Side-chain swaps in a minibinder against a Methanothrix glycosyltransferase family 28 C-terminal domain protein

Here is our target, the Methanothrix protein: MIFVTVGMHNQGFDRLIEKCDLLAGQIEDKMIIQKGSTSYCPRNAEYFDFASNEEFLKLIRQSSTVITHDGAGSILNCLLNKKRTIVVPRLKEYNECRYDNKLDLALELHKMKKIHLVTDLALLTPELIREAKAANSDQFENTLLINIKKYITK

And here is the starting minibinder, 67 residues long: MRELARKAARRFRNPGSRRAREDLRRALDAAEGGDLSEFARLIVEELFNAGDEDALLRFLIVYLLHQ

Folding the sequences together gives this model.
Amino acid sequence: MIFVTVGMHNQGFDRLIEKCDLLAGQIEDKMIIQKGSTSYCPRNAEYFDFASNEEFLKLIRQSSTVITHDGAGSILNCLLNKKRTIVVPRLKEYNECRYDNKLDLALELHKMKKIHLVTDLALLTPELIREAKAANSDQFENTLLINIKKYITK
Amino acid sequence: MRELARKAARRFRNPGSRRAREDLRRALDAAEGGDLSEFARLIVEELFNAGDEDALLRFLIVYLLHQ
């Protein structure tokens, strides 16, 4: 199963939802789309607007791959549940957010090979989704303890 | 483990607090012999349920500080 999430913003994310709907018609995996405030309604996938945090976490845990906006909570829940994670940032130029303030962090995660960053939706393809499924497990747990210890000493 | 995570989450919600720093240190010491993946997940759940995006960003930055 592929889970798509756009978070709790009061601005829609039409660009991502429309693309994911198109992809749902091209791939064999079941896709479930959390579209938030987006007005476009998918035709090729099951969808909902909002869910409780508990239901959101259940969907992440049930997924093999997650396609997510650039919210820190969504990214962290995906990484800590060892999901293959594709991040599509919200951009102010498309009226998807008020500020473009998280792109540098997403770039760093991409450079570390923790996520697949997609800013140009032409690059969100069935091939990328298949490759994300093949990504190996990471060493997230070992690194986290070291980083928390460093955070304490600051 | 969940209670330890609640205490640890206070550090990310209150970055300048001496008490929150002490809470994180004690929680980390207590969790070190257990499942660190579960500890981290529970911290993020606490911050996520609180709706504290700034604390979640701070946690994510801590995750990234070591490459």
């Amino acid at each position: 199963m592929i889970f798509v999430t756009v978070g709790m913003h009061n601005q829609g994310f039409d660009r991502l939802i429309e693309k994911c709907d198109l992809l749902a018609g091209q791939i064999e995996d079941k896709m479930i789309i959390q579209k938030g405030s987006t007005s476009y309604c998918p035709r090729n996938a099951e969808y909902f607007d909002f869910a409780s945090n508990e239901e959101f976490l259940k969907l992440i845990r049930q997924s093999s791959t997650v396609i997510t906006h650039d919210g820190a909570g969504s990214i962290l829940n995906c990484l800590l549940n060892k999901k293959r994670t594709i991040v599509v940032p919200r951009l102010k130029e498309y009226n998807e957010c008020r500020y473009d303030n998280k792109l540098d962090l997403a770039l760093e995660l991409h450079k570390m090979k923790k996520i697949h960053l997609v800013t140009d939706l032409a690059l969100l393809t069935p091939e990328l989704i298949r490759e994300a499924k093949a990504a190996n497990s990471d060493q997230f747990e070992n690194t986290l303890l070291i980083n928390i210890k460093k955070y304490i000493t600051k | 483990m969940r209670e330890l995570a609640r205490k640890a989450a206070r550090r990310f919600r209150n970055p300048g607090s001496r008490r929150a720093r002490e809470d994180l240190r004690r929680a980390l010491d207590a969790a070190e012999g257990g499942d660190l993946s579960e500890f981290a997940r529970l911290i993020v759940e606490e911050l996520f349920n609180a709706g504290d995006e700034d604390a979640l960003l701070r946690f994510l930055i801590v995750y990234l500080l070591h490459q």

The site is mostly helical and largely hydrophobic. On one side, the target's Leu144, Leu145, Ile148, Tyr151 and Ile152 line a helix, which the binder's first two helices meet. The binder's third and fourth helices reach across the middle, at target Ala72, Gly73, Leu76 and Leu80, and out toward target Phe56 and Leu105. All structures and changes in binding here are computed predictions, with nothing measured at the bench. Each candidate is built on the running best and compared with it.

1. We begin with H66G, which gives a predicted gain. In the binder's tail, His66 rests against target Asn147 and Lys150, whereas glycine only grazes target Asn147 and Lys154. Less contact does not explain a gain, though glycine may let the end of the fourth helix turn more comfortably. H66G is carried forward.

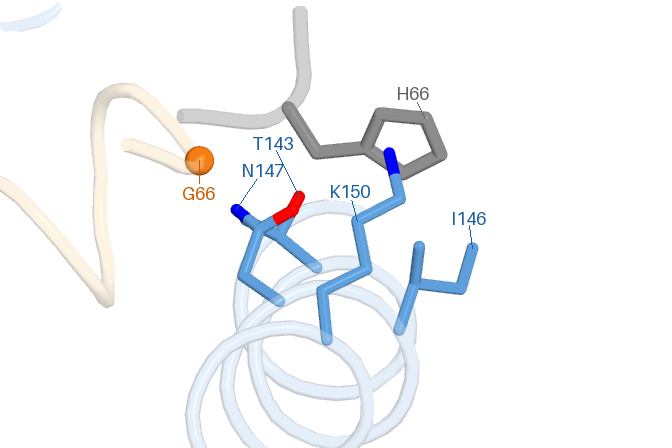
H66G near target Asn147 and Lys150, with the old side chain in gray, the new residue in orange and target residues in blue. Dashes in these pictures mark polar contacts in a single prediction; the discussion ignores those that don't recur across predictions.

2. V44F, in the third helix, is predicted to bind far more weakly. Binder Val44 sits against target Leu76 and Leu80. Phenylalanine also reaches target Leu57, Gly73 and Asn77, but binder Ala40 and Arg41 both come away from Leu80. The ring is probably too bulky, propping its own helix off the surface.

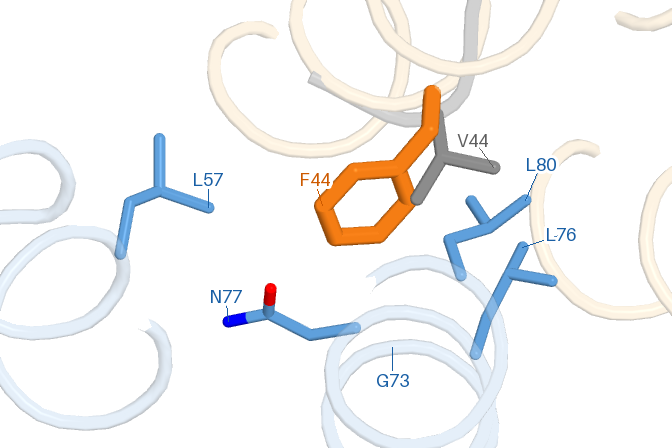
V44F among target Leu57, Gly73, Leu76, Asn77 and Leu80.

3. The pair R25K/S37K ranks worse. In the second helix, Lys25 touches target Ile152 just as arginine does. In the third, Ser37 gives up a hydrogen bond to target Glu141, and its replacement, though still beside Glu141, lies close to target Lys82. Binder Arg41 also approaches target Arg61. Repulsion between positive charges is a plausible cause, but neither swap is tested alone.

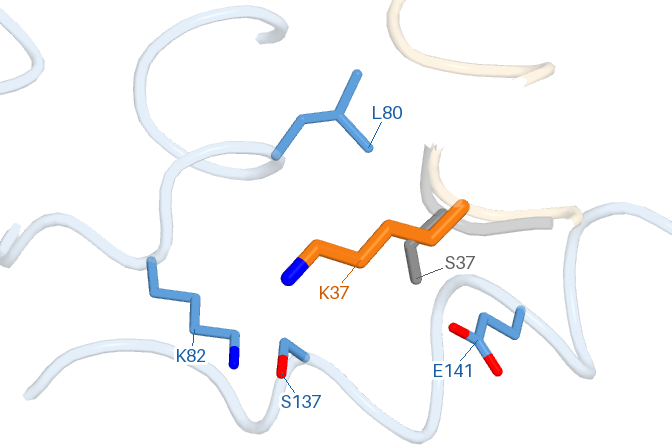
S37K with target Leu80, Lys82 and Glu141.

4. With L28W/F59W we get a large predicted loss. In the second helix, Trp28 keeps leucine's contacts with target Leu145 and Ile148 and trades Lys149 for Ile152. In the fourth, Trp59 keeps target Leu76 and adds Leu144. Meanwhile binder Leu24, Ala40 and Leu57 lose hydrophobic contacts, which suggests that one or both of the larger rings unsettle the wider fit.

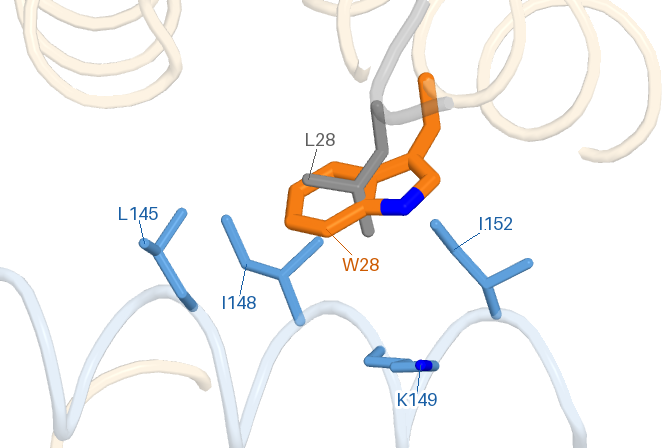
L28W beside target Leu145, Ile148, Lys149 and Ile152.

5. Next is F48L, which ranks far worse. From the third helix, Phe48 spreads over target Asn53, Phe56, Leu57 and Gly73. Leucine retains only the backbone hydrogen bond to Asn53, and binder Glu45 and Leu56 lose contacts too. Being hydrophobic is apparently not enough here: this patch seems to need the reach and flat face of a ring.

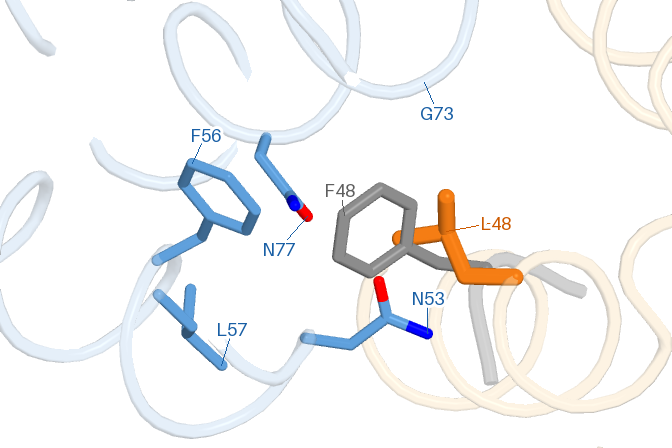
F48L with target Asn53, Phe56, Leu57 and Gly73.

6. E45G brings a predicted loss. Glu45, also in the third helix, leans on target Leu57. Glycine makes no lasting contact, and binder Phe48 loses its hold on that same leucine. The missing side chain may be responsible, as may glycine's tendency to loosen a helix.

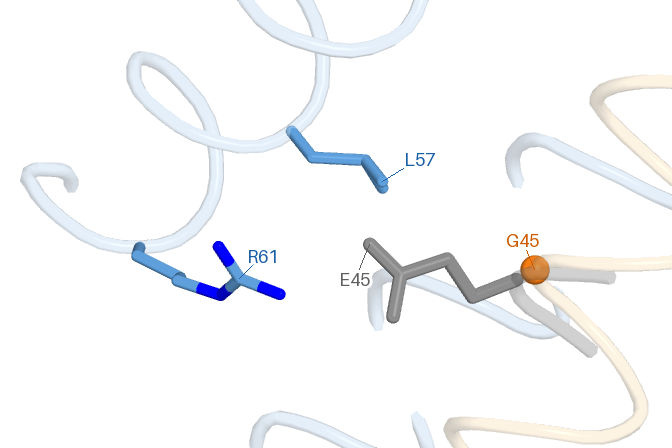
E45G opposite target Leu57 and Arg61.

7. L28A/E32D is predicted to bind much more weakly. In the running best, Leu28 lies against target Leu145, Ile148 and Lys149, while the loop residue Glu32 touches Leu145 and forms a salt bridge with Lys149. The candidate cannot be placed reliably, so we have no new contacts to read. Shortening both side chains may leave this target helix poorly covered, but we cannot divide the blame.

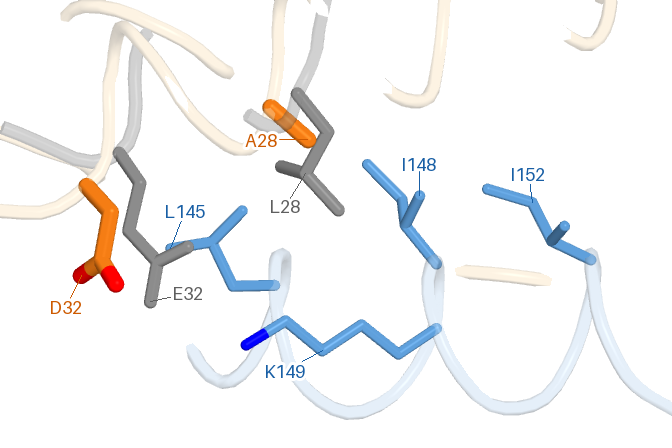
L28A/E32D alongside target Leu145, Ile148 and Lys149.

8. R41F, back in the third helix, produces a large predicted loss. Binder Arg41 rests on target Leu80, and with phenylalanine the binding arrangement becomes uncertain. Target Arg61, Asn77 and Asn81 are nearby, so perhaps a flexible chain with a polar tip suits this edge better than a rigid, oily ring.

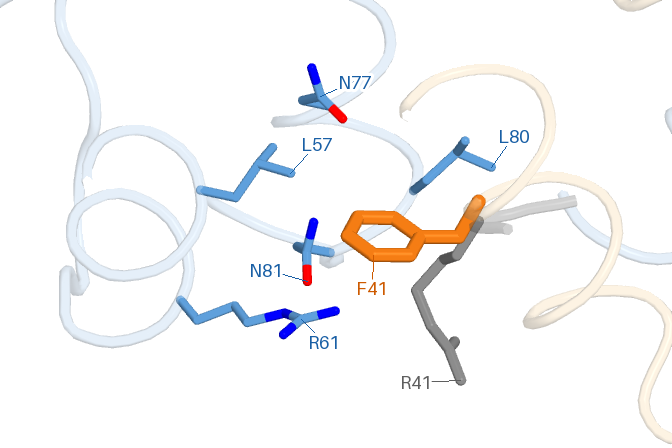
R41F near target Arg61, Asn77, Leu80 and Asn81.

9. L56N ranks far worse. Leu56, in the binder's fourth helix, covers target Ala72 and Gly73, and the asparagine candidate yields no trustworthy complex. Those small target residues offer a close, nonpolar fit, where burying an amide is likely to be costly.

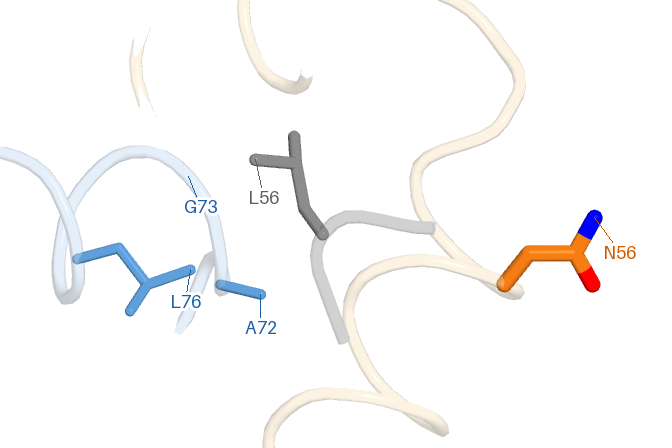
L56N laid onto the earlier design's pose, with target Ala72, Gly73 and Leu76.

10. R11V, in the first helix, is predicted to bind more tightly. Arginine and valine both touch target Tyr151, so the visible differences lie elsewhere. Binder Phe39 picks up target Leu144 and Ile148, and binder Leu65 meets target Glu108. In exchange, binder Leu24 leaves target Ile148 and Tyr151, and binder Glu32 loses its salt bridge. The gain may come from this resettling of the helices. R11V joins H66G in the running best.

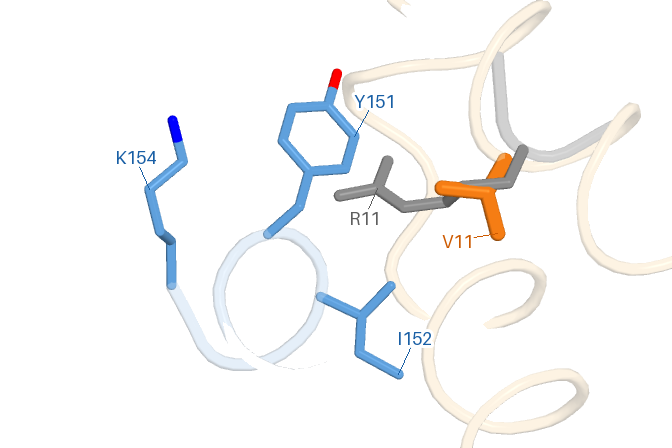
R11V beside target Tyr151, Ile152 and Lys154.

11. For E53F, the result is a large predicted loss. Glu53, in the fourth helix, nestles against target Gly71 and Ala72, hydrogen-bonds to the Ala72 backbone and forms a salt bridge with target Lys102. A phenylalanine side chain can supply neither polar interaction. That is a likely explanation, although the candidate's placement is too uncertain to inspect.

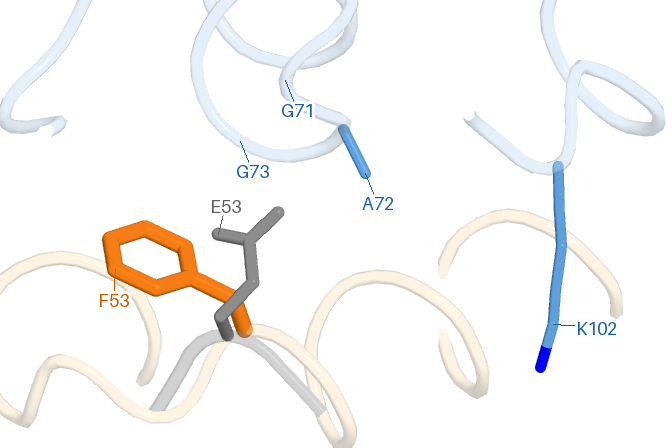
E53F with target Gly71, Ala72 and Lys102.

12. F39S ranks worse. From the third helix, Phe39 spans target Leu144, Leu145 and Ile148, while serine only skims Leu144. Binder Leu28 gains a contact with Leu145, but this apparently cannot make up for putting a small polar group over a hydrophobic stripe.

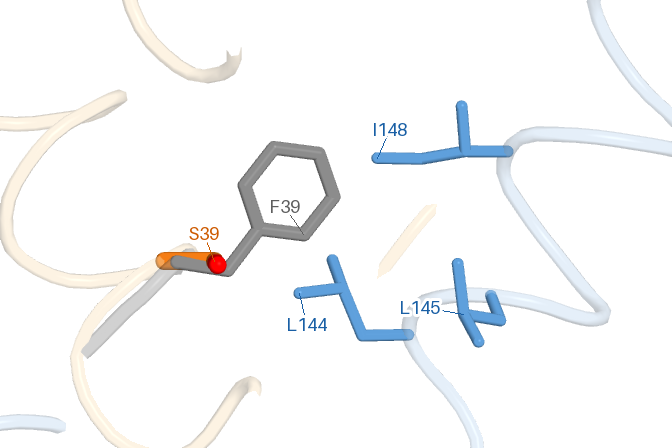
F39S facing target Leu144, Leu145 and Ile148.

13. L57H leaves predicted binding about the same. The binder's Leu57, in the fourth helix, touches target Ala72, and histidine touches target Leu105 instead. One modest contact seems to stand in for another, and the running best keeps its leucine.

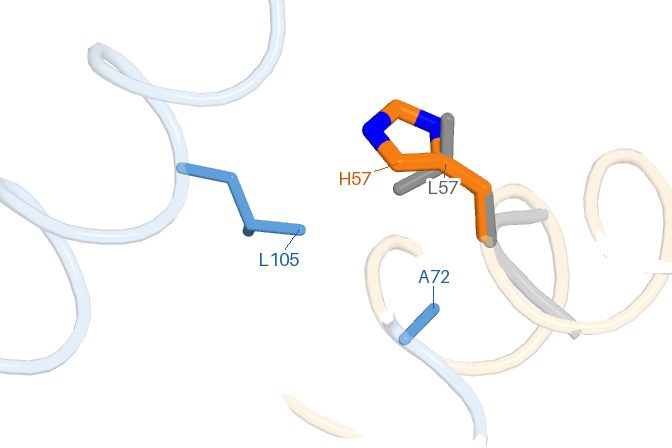
L57H with target Ala72 and Leu105.

14. G34V/L60A gives a predicted gain. Binder position 34, in a loop, has no lasting target contact before or after. In the fourth helix, Leu60 meets target Ala72, Ile75, Leu76, Leu105 and Leu109, and alanine keeps just Leu76 and Leu105. Binder Leu57 now reaches target Leu105 and binder Leu64 reaches target Leu79, although binder Leu56 leaves Ala72 and Val62 loses its backbone hydrogen bond to target Asn147. Alanine may let the helix settle differently, or valine may shape the loop. We cannot tell which matters, and both swaps are carried forward.

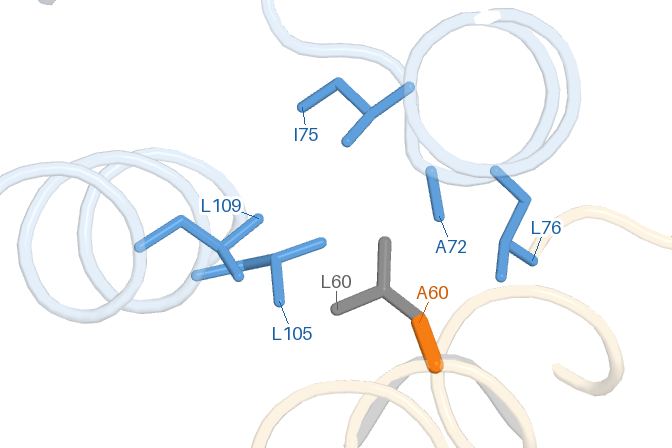
L60A among target Ala72, Ile75, Leu76, Leu105 and Leu109.

15. L28M ranks level with the running best. At this stage binder Leu28 touches only target Lys149, and methionine adds Leu145 and Ile148. A flexible hydrophobic chain of similar size seems acceptable, but the extra contact brings no predicted advantage, so leucine stays.

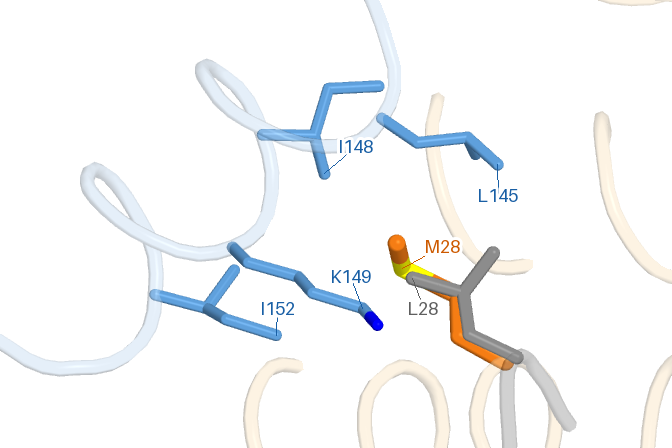
L28M alongside target Leu145, Ile148 and Lys149.

16. F39L/L57Y makes no appreciable difference to predicted binding. Binder Leu39 holds target Leu144 but lacks the ring's contacts with Leu145 and Ile148. Binder Tyr57 keeps target Leu105 and exchanges Ala72 for Lys102, and backbone hydrogen bonds to target Asn147 and Lys154 appear elsewhere. The swaps may each be neutral or may offset one another. Neither is kept.

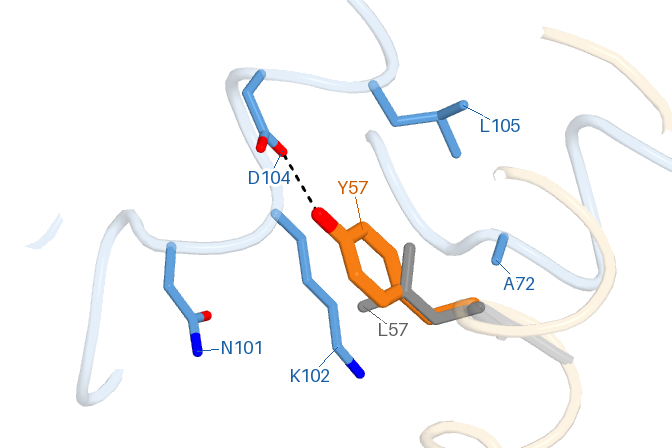
L57Y near target Ala72, Lys102 and Leu105.

17. A60T is predicted to bind far more weakly. Threonine touches target Leu76 and Leu105, as alanine does, and binder Val62 regains its hydrogen bond. However, binder Leu56, Leu64 and Leu65 lose target Leu76, Leu79 and Leu109, respectively. Size alone is a poor explanation, since earlier designs accommodate leucine here. More likely, threonine's hydroxyl or its branching next to the backbone disturbs a helix lying on a nonpolar surface.

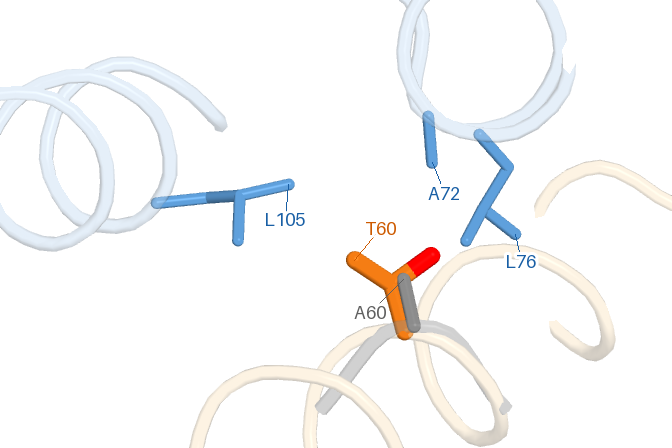
A60T with target Ala72, Leu76 and Leu105.

The best design overall is therefore candidate 14, which carries R11V/G34V/L60A/H66G and ranks far better than the start. Here is its sequence: MRELARKAARVFRNPGSRRAREDLRRALDAAEGVDLSEFARLIVEELFNAGDEDALLRFAIVYLLGQ

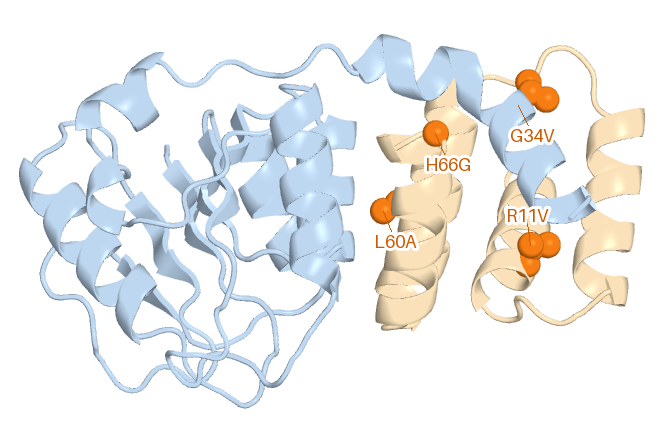
The whole final complex, with the target in pale blue, the binder in pale orange and the side chains that differ from the start as orange spheres.

So what does this target want? The predictions favor a closely fitted hydrophobic face on the binder's third and fourth helices. That means an aromatic Phe48 over target Asn53 and Phe56, a compact Val44 against target Leu76 and Leu80, a nonpolar Leu56 by target Gly73, and a sizeable hydrophobic residue at 39 against target Leu144. Binder Phe59, Tyr63 and Leu64 complete the cover of target Leu76, though none is tested alone. Around that face, the predictions favor keeping binder Arg41, Glu45 and Glu53, with leucine or methionine at 28, while position 57 is more forgiving. They also prefer valine at 11, glycine at 66, and alanine at 60 together with valine at 34.

They argue against rings at binder positions 41, 44 and 53, small polar side chains at 39, 56 and 60, and probably added positive charge near target Lys82. Above all, they favor side chains that let their neighbors stay seated: a larger residue can touch more of this target and still be predicted to bind more weakly.